Designing a nanobody against an Acinetobacter helix-turn-helix type 11 domain-containing protein

Target sequence: MKDLHDDKTLDWVGMPKGHVAIFERMLTVLLVIKETPIATNAEVQKVINVSTRTAQRYTSQLESAGYIKRKVCSYSDEHRFFLTDKAKELFKVTL

Starting nanobody, numbered sequentially along the chain: QVQLQESGGGLVQPGGSLRLSCAASGGTSRLAIMSWVRQAPGEGREWVSSIFPPFPMTFYADSVKGRFTIARDNVKNTLYLLMDSLKSDDTAVYYCAKLEFGKIFRRKAHWGQGTQVTVSS

Computed backbone of the complex, before any changes:
């Protein structure tokens, strides 16, 4: 039997909701890259409303984990992100 | 249907170590949060640690930081909790929990049956 805490700051297992929010933001980053024709750190930052440093940290973590790849745009030095097959598989199973 | 089976609990002296395992079967979603939660006698449940398998993120309750390590074996689909420097306060039933994400807003929670850890001299 599961005992859920009623505190609005805690999740269903008693974990601080801030930790769940990080996971959900990383999923949102993948969705932004999936749905946005030209997905850059600026677009990620706008959608999830975080600092530039935080957006760069999320995209770097996702790249290191093999979920995204980046290419440098030749005319702006901005990195443009693309989903890998690993990331695309995450979305197929649940829909 | 997701089924979770914990093992590795037992009796250990203060300062000792244990490794808990949680074998998962059934579910296929890779979008999940996996957690250890414990319940001491007469107490409510206390979150211990979580791992976010799709991403390289782990989190620990302050009471266990530096002593416990959460880990996952993707091949065996098994969650571990490595517990070092055990104290009497760590005595509890330890539960494995999995929160699967279907669509972005749909969540399904699954719990194991628990494994007893007793720290006593």
């Amino acid at each position: 039997m599961k005992d859920l805490h009623d505190d609005k700051t805690l999740d269903w297992v008693g974990m601080p909701k801030g930790h769940v929010a990080i996971f959900e933001r990383m999923l949102t980053v993948l969705l932004v890259i999936k749905e946005t024709p030209i997905a850059t750190n600026a677009e990620v930052q706008k959608v999830i409303n975080v600092s530039t440093r935080t957006a760069q940290r999320y995209t770097s973590q996702l790249e290191s984990a093999g979920y995204i790849k980046r290419k440098v745009c030749s005319y702006s030095d901005e990195h443009r992100f693309f989903l890998t097959d690993k990331a695309k598989e995450l979305f197929k199973v649940t829909l | 249907q997701v089924q979770l089976q914990e093992s590795g609990g037992g009796l250990v002296q203060p300062g000792g170590s244990l490794r808990l395992s949680c074998a998962a079967s059934g579910g296929t979603s890779r979008l999940a949060i996996m957690s250890w939660v414990r319940q001491a006698p007469g107490e409510g449940r206390e979150w211990v640690s979580s791992i976010f398998p799709p991403f390289p993120m782990t989190f620990y309750a302050d009471s266990v930081k530096g002593r416990f390590t959460i880990a996952r074996d993707n091949v065996k689909n098994t969650l571990y909790l490595l517990m070092d420097s055990l104290k009497s306060d760590d005595t509890a039933v330890y539960y494995c929990a999995k929160l699967e994400f279907g669509k972005i807003f749909r969540r399904k929670a699954h719990w194991g049956q628990g494994t007893q850890v007793t720290v006593s001299s």

All structures and binding effects here were predicted by computer, and none was measured in an experiment.

1. The first variant was Leu99→Tyr + Phe101→Tyr, and the predicted call was little effect on binding. In CDR3, Tyr99 rested against target Trp12, which leucine had only grazed, while Tyr101 kept target Phe23 and added a hydrogen bond to Glu24. The cost of burying hydroxyls may have offset these gains. The starting nanobody stayed as the template, the best design so far.

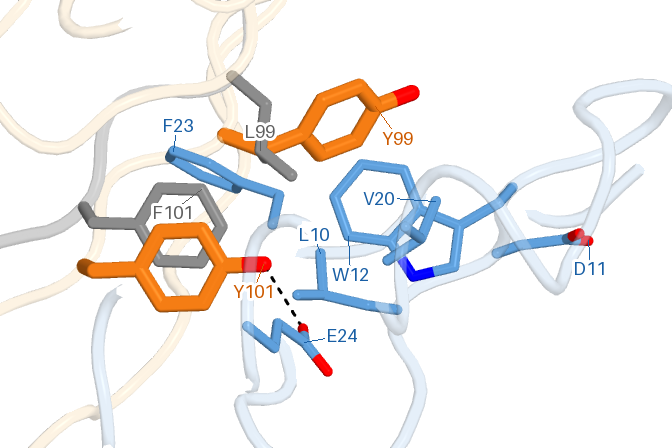
Leu99→Tyr + Phe101→Tyr, with old side chains gray, new ones orange and target residues, including Trp12, Phe23 and Glu24, blue. Throughout, dashed lines are the polar contacts of just the one model drawn; a bond that most other predictions lack is treated as absent in the text.

2. The Leu31→Arg + Gly102→Asp changes seemed to do nothing for predicted binding. In CDR1, Leu31 had touched target Leu27 and Leu90; arginine kept the first and hydrogen-bonded to the backbone of the second. Binder position 102 made no lasting contact either way.

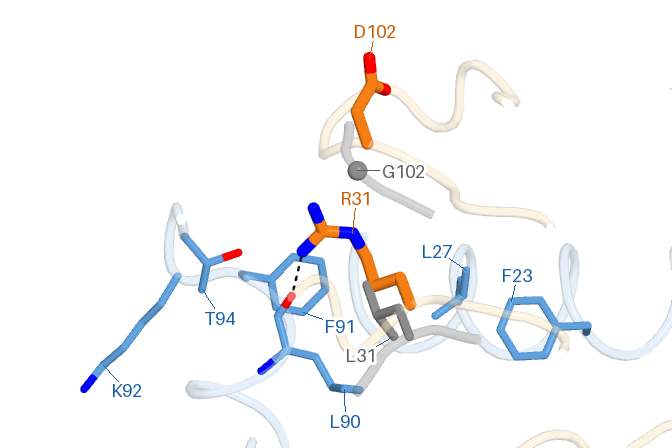
Leu31→Arg + Gly102→Asp, shown with target Leu27, Leu90 and Phe91.

3. Ser29→Arg + Leu99→Ile had no clear effect on computed binding. Arg29 reached target Val93, where serine had no steady partner, and Ile99 met target Leu10, Trp12 and Val13. However, the nanobody moved and its Phe55 lost target Phe23, Leu27 and Leu30, possibly cancelling the benefit.

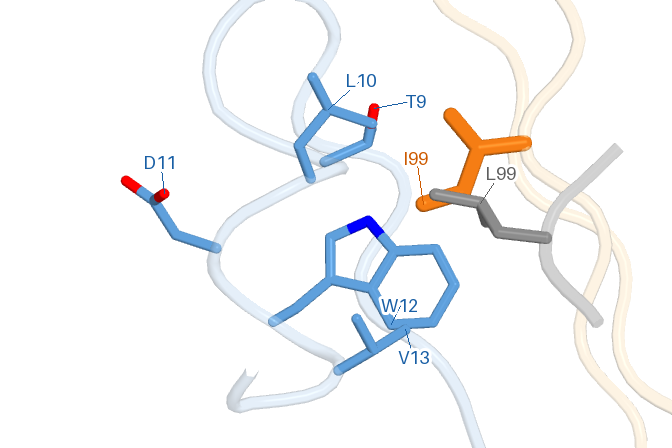
Leu99→Ile beside target Leu10, Trp12 and Val13.

4. Swapped into the template, Leu31→His + Met57→Ile impaired predicted binding. Leu31 had lain against target Leu27 and Leu90, and Met57, in CDR2, against target Ile22 and Met26. Polar histidine may have suited those leucines poorly, but the complex could not be modelled reliably, and neither change could be blamed alone.

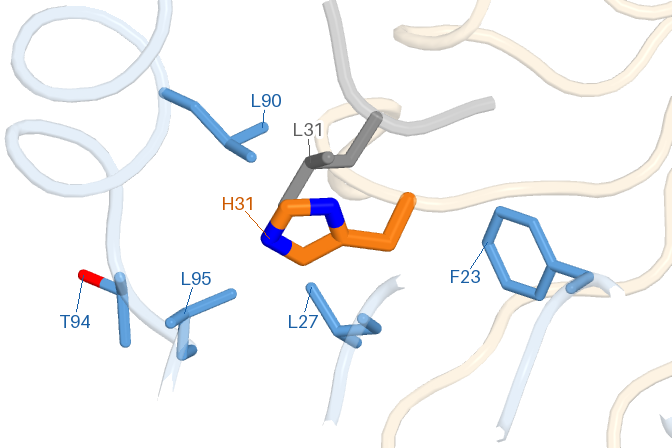
Leu31→His beside target Phe23, Leu27 and Leu90.

5. Next came Arg30→Gly + Ser50→Arg, predicted to reduce binding. Arg30 had held no steady contact, while Ser50 in CDR2 had touched target Met15. A long, charged arginine might have crowded that spot, though no dependable structure emerged to confirm it.

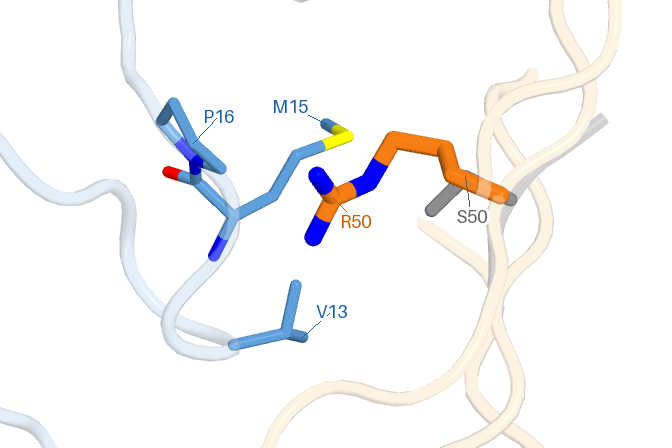
Ser50→Arg laid onto the earlier design's pose, with target Val13, Met15 and Pro16.

6. The Leu31→Met + Phe55→Trp changes seemed to hurt modelled binding. Besides altering the contact with target Leu27 and Leu90, they enlarged a CDR2 ring already surrounded by target Phe23, Met26, Leu27, Leu30, Leu62 and Tyr67. Tryptophan was perhaps too bulky, but the variant's placement was uncertain.

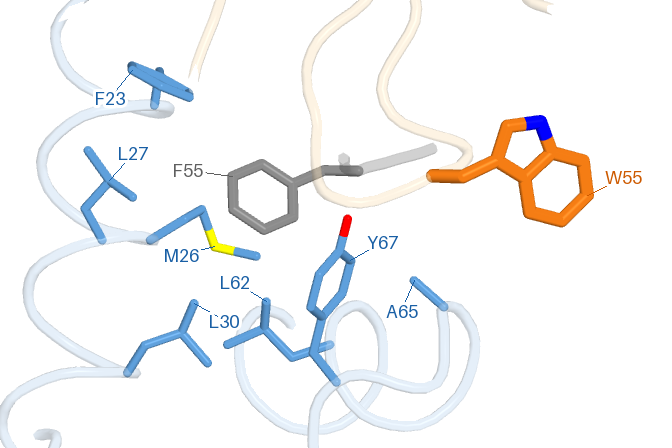
Phe55→Trp among target Phe23, Met26, Leu30, Leu62 and Tyr67.

7. Leu31→His + Phe52→Met weakened predicted binding. Histidine again replaced the partner of target Leu27 and Leu90, and CDR2 lost a ring that had touched target Met15, His19 and Phe23. Either change could have loosened the packing; without a trustworthy pose, the cause stayed open.

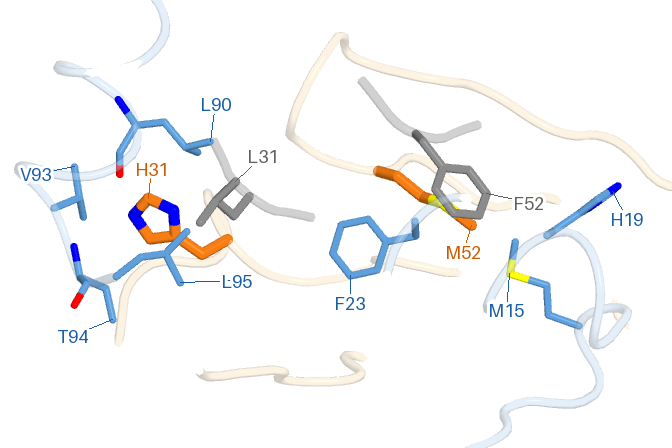
Leu31→His + Phe52→Met, shown with target Met15, His19, Phe23 and Leu90.

8. Introduced into the template, Pro54→Ile + Ala109→Pro boosted predicted binding. In CDR2, Pro54 had touched target Phe23 and made a backbone hydrogen bond to Tyr67. Ile54 instead nestled among target Phe23, Met26, Leu30, Tyr67 and Leu90, taking over some of binder Phe55's contacts as the pose shifted. In CDR3, position 109 touched target Trp12 before and after. The branched isoleucine plausibly filled the hydrophobic patch better, although neither change was tested alone. This variant became the template.

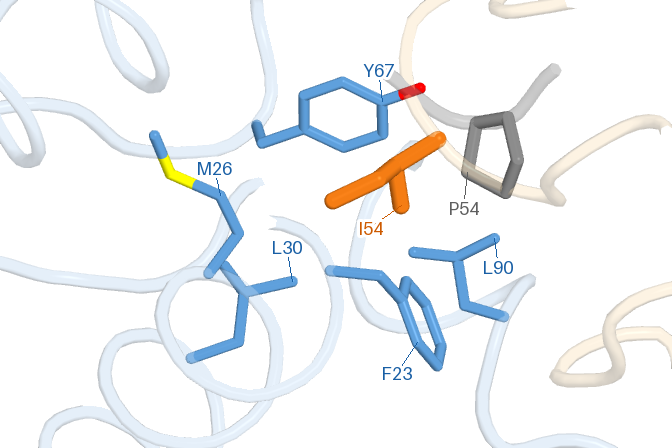
Pro54→Ile among target Phe23, Met26, Leu30, Tyr67 and Leu90.

9. For Phe52→Gly + Phe59→Trp, the predicted call was reduced binding. In CDR2, Trp59 kept target His19, gained a hydrogen bond to it and reached Phe23. Gly52, however, gave up target Met15, His19, Val20 and Phe23, and that lost packing probably outweighed the gain.

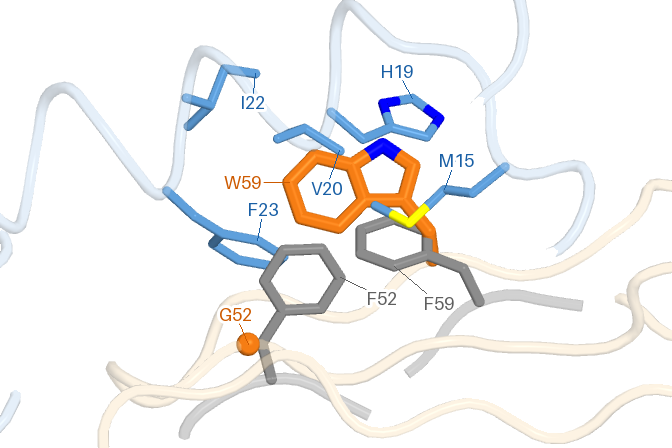
Phe52→Gly + Phe59→Trp beside target Met15, His19, Val20 and Phe23.

10. The Phe52→Ile + Phe101→Arg changes appeared to hurt computed binding. They removed one ring from target Met15, His19, Val20 and Phe23 and another from target Phe23 and Leu27. A smaller side chain and a charge may have matched this largely nonpolar surface poorly, though the new arrangement could not be resolved.

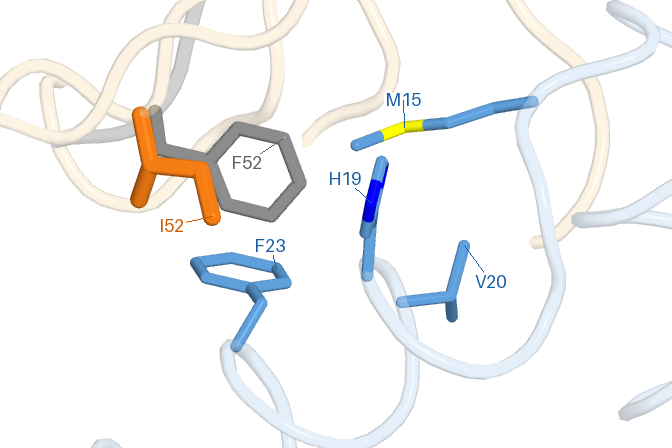
Phe52→Ile beside target Met15, His19, Val20 and Phe23.

11. Leu31→Met + Met57→Ile greatly improved predicted binding. Met31 kept target Leu27 and Phe91, left Phe23 and gained Leu30 and Leu90, while position 57 moved from target Ile22 to Phe23. The nanobody resettled, forming backbone-to-backbone hydrogen bonds from its Arg30 and Met31 to target Leu90, and from its Gly27 to target Thr94. Flexible methionine may have let CDR1 lie along the target's C-terminal stretch. Each change had appeared in a losing pair (variants 4 and 6), so the accompanying change or the template apparently mattered. Both were carried forward in the new template.

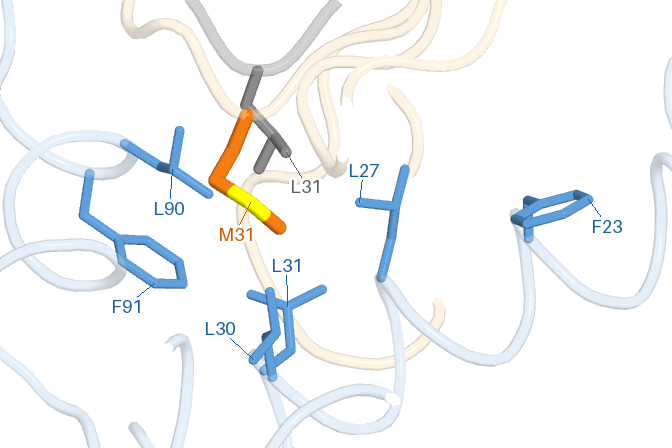
Leu31→Met among target Leu27, Leu30, Leu90 and Phe91.

12. Placed in that template, Arg30→Leu + Ile33→Tyr severely impaired predicted binding. Arg30 had by now formed a salt bridge with target Glu89 and hydrogen bonds to the backbone of Glu89 and Leu90; leucine merely touched Leu90. Also in CDR1, position 33 traded target Leu27 for Met15, Val20 and Phe23. Lost charge or added bulk could have explained the shift in pose.

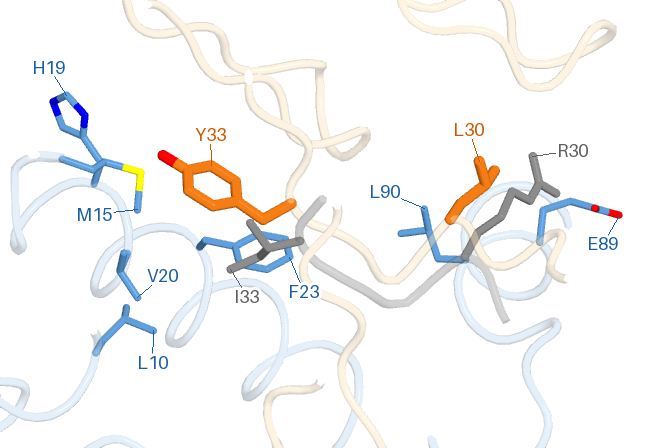
Arg30→Leu + Ile33→Tyr, shown with target Met15, Val20, Phe23, Glu89 and Leu90.

13. With Arg30→Ile + Phe101→Tyr, the prediction was sharply reduced binding. Ile30 touched target Leu90 but lost the Glu89 salt bridge, and CDR1's backbone bonds to target Thr94 disappeared. Tyr101 hydrogen-bonded to target Glu24 but left target Leu27 and Leu31 for Phe23. The new bond seemed poor compensation for a loosened CDR1.

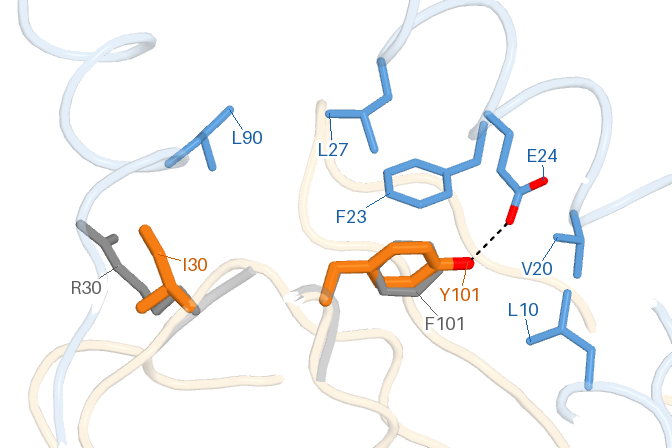
Arg30→Ile + Phe101→Tyr, with the old binder laid onto the new pose, near target Phe23, Glu24, Leu27 and Leu90.

14. The Phe59→Gln + Phe101→Asn changes seemed to hurt modelled binding badly. Gln59 hydrogen-bonded to target His19 and touched Pro16 but lost Val20 and Phe23. Asn101 only brushed the surface, whereas phenylalanine had covered target Glu24, Leu27 and Leu31. CDR1's backbone bonds to target Leu90 also went, suggesting that these rings had helped hold the whole pose.

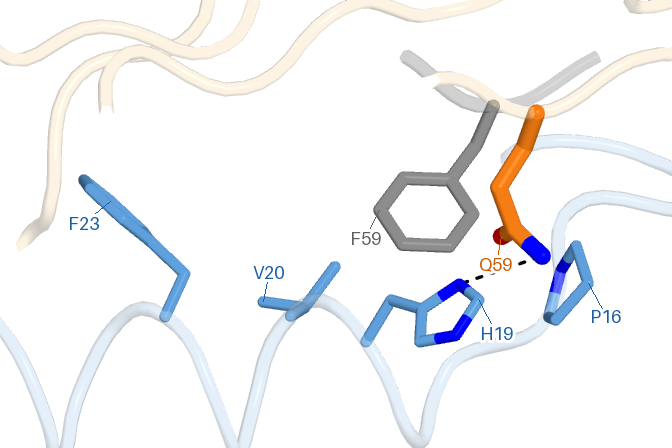
Phe59→Gln beside target Pro16, His19, Val20 and Phe23.

15. Arg30→Ile + Phe101→Arg greatly weakened predicted binding. This pair removed the charged partner of target Glu89 and put a charge where a ring had met target Leu27 and Leu31. Both were plausible liabilities, even with target Glu24 nearby, but the modelled complex was too uncertain to read.

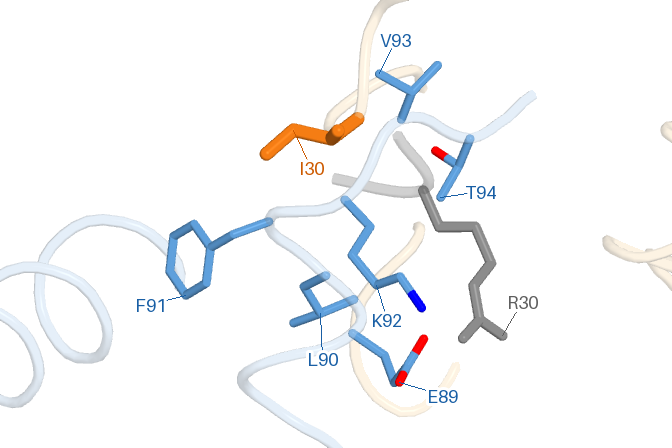
Arg30→Ile beside target Glu89, Leu90 and Phe91.

16. Built into the template, Arg30→Phe + Phe55→Pro strongly impaired computed binding. Phe30 touched target Glu89 but could not pair with its charge. Pro55 reached only target Ile22 and Met26, giving up Phe23, Ala65 and Tyr67, including the hydrogen bond to Tyr67. CDR1 also lost its bonds to target Thr94, so both loops probably suffered.

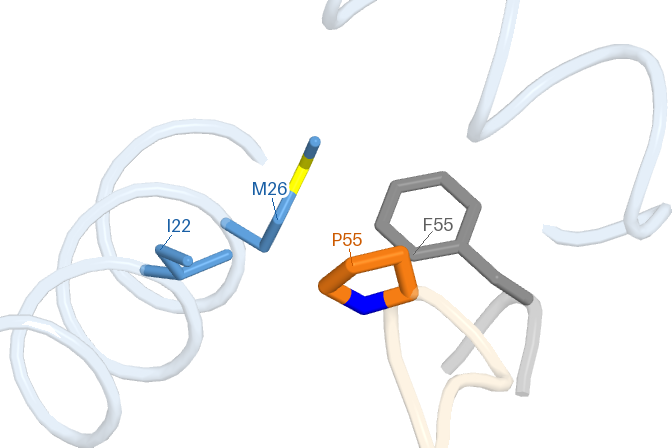
Phe55→Pro, with the old binder laid onto the new pose, beside target Ile22 and Met26.

17. For Phe59→Leu + Phe101→Tyr, the predicted call was weaker binding. Leu59 kept target His19 and gained Pro16 but lost Val20 and Phe23. Tyr101 again hydrogen-bonded to target Glu24 while losing target Leu31, and the pose shifted. Hydrophobicity alone may not have replaced the broad ring at binder position 59, though the tyrosine could also have contributed.

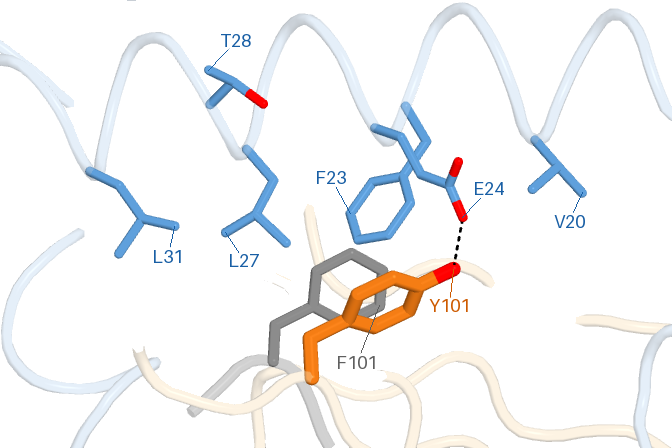
Phe101→Tyr beside target Phe23, Glu24, Leu27 and Leu31.

The best design overall was variant 11, predicted to bind far better than the start. It carried Leu31→Met + Pro54→Ile + Met57→Ile + Ala109→Pro, and its interface was modelled with confidence.

Final sequence: QVQLQESGGGLVQPGGSLRLSCAASGGTSRMAIMSWVRQAPGEGREWVSSIFPIFPITFYADSVKGRFTIARDNVKNTLYLLMDSLKSDDTAVYYCAKLEFGKIFRRKPHWGQGTQVTVSS

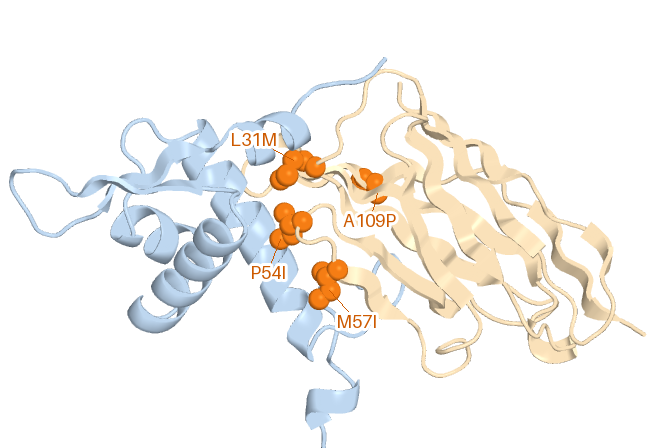
The final complex, with the target pale blue, the binder pale orange and side chains that differ from the start as orange spheres.

The predictions favored broad hydrophobic cover of the target helix bearing Val20, Phe23, Met26 and Leu27. On the binder, that meant phenylalanines at 52, 55, 59 and 101, supported by aliphatic Met31, Ile33, Ile54 and Ile57. They also favored positively charged Arg30 opposite target Glu89, with the CDR1 backbone bonded to target Leu90 and Thr94. The binder's framework Trp47 and Trp111, never varied, joined Pro109 against the target loop from Trp12 to Pro16.

Because changes came in pairs, these preferences remained inferences. The predictions argued against replacing binder Arg30 with an uncharged residue, shrinking the interface phenylalanines, or adding bulk at binder positions 33, 50 and 55. Extra side-chain hydrogen bonds to target His19 or Glu24 never came with an improvement, so keeping the nonpolar packing and the CDR1 backbone pairing looked the better choice.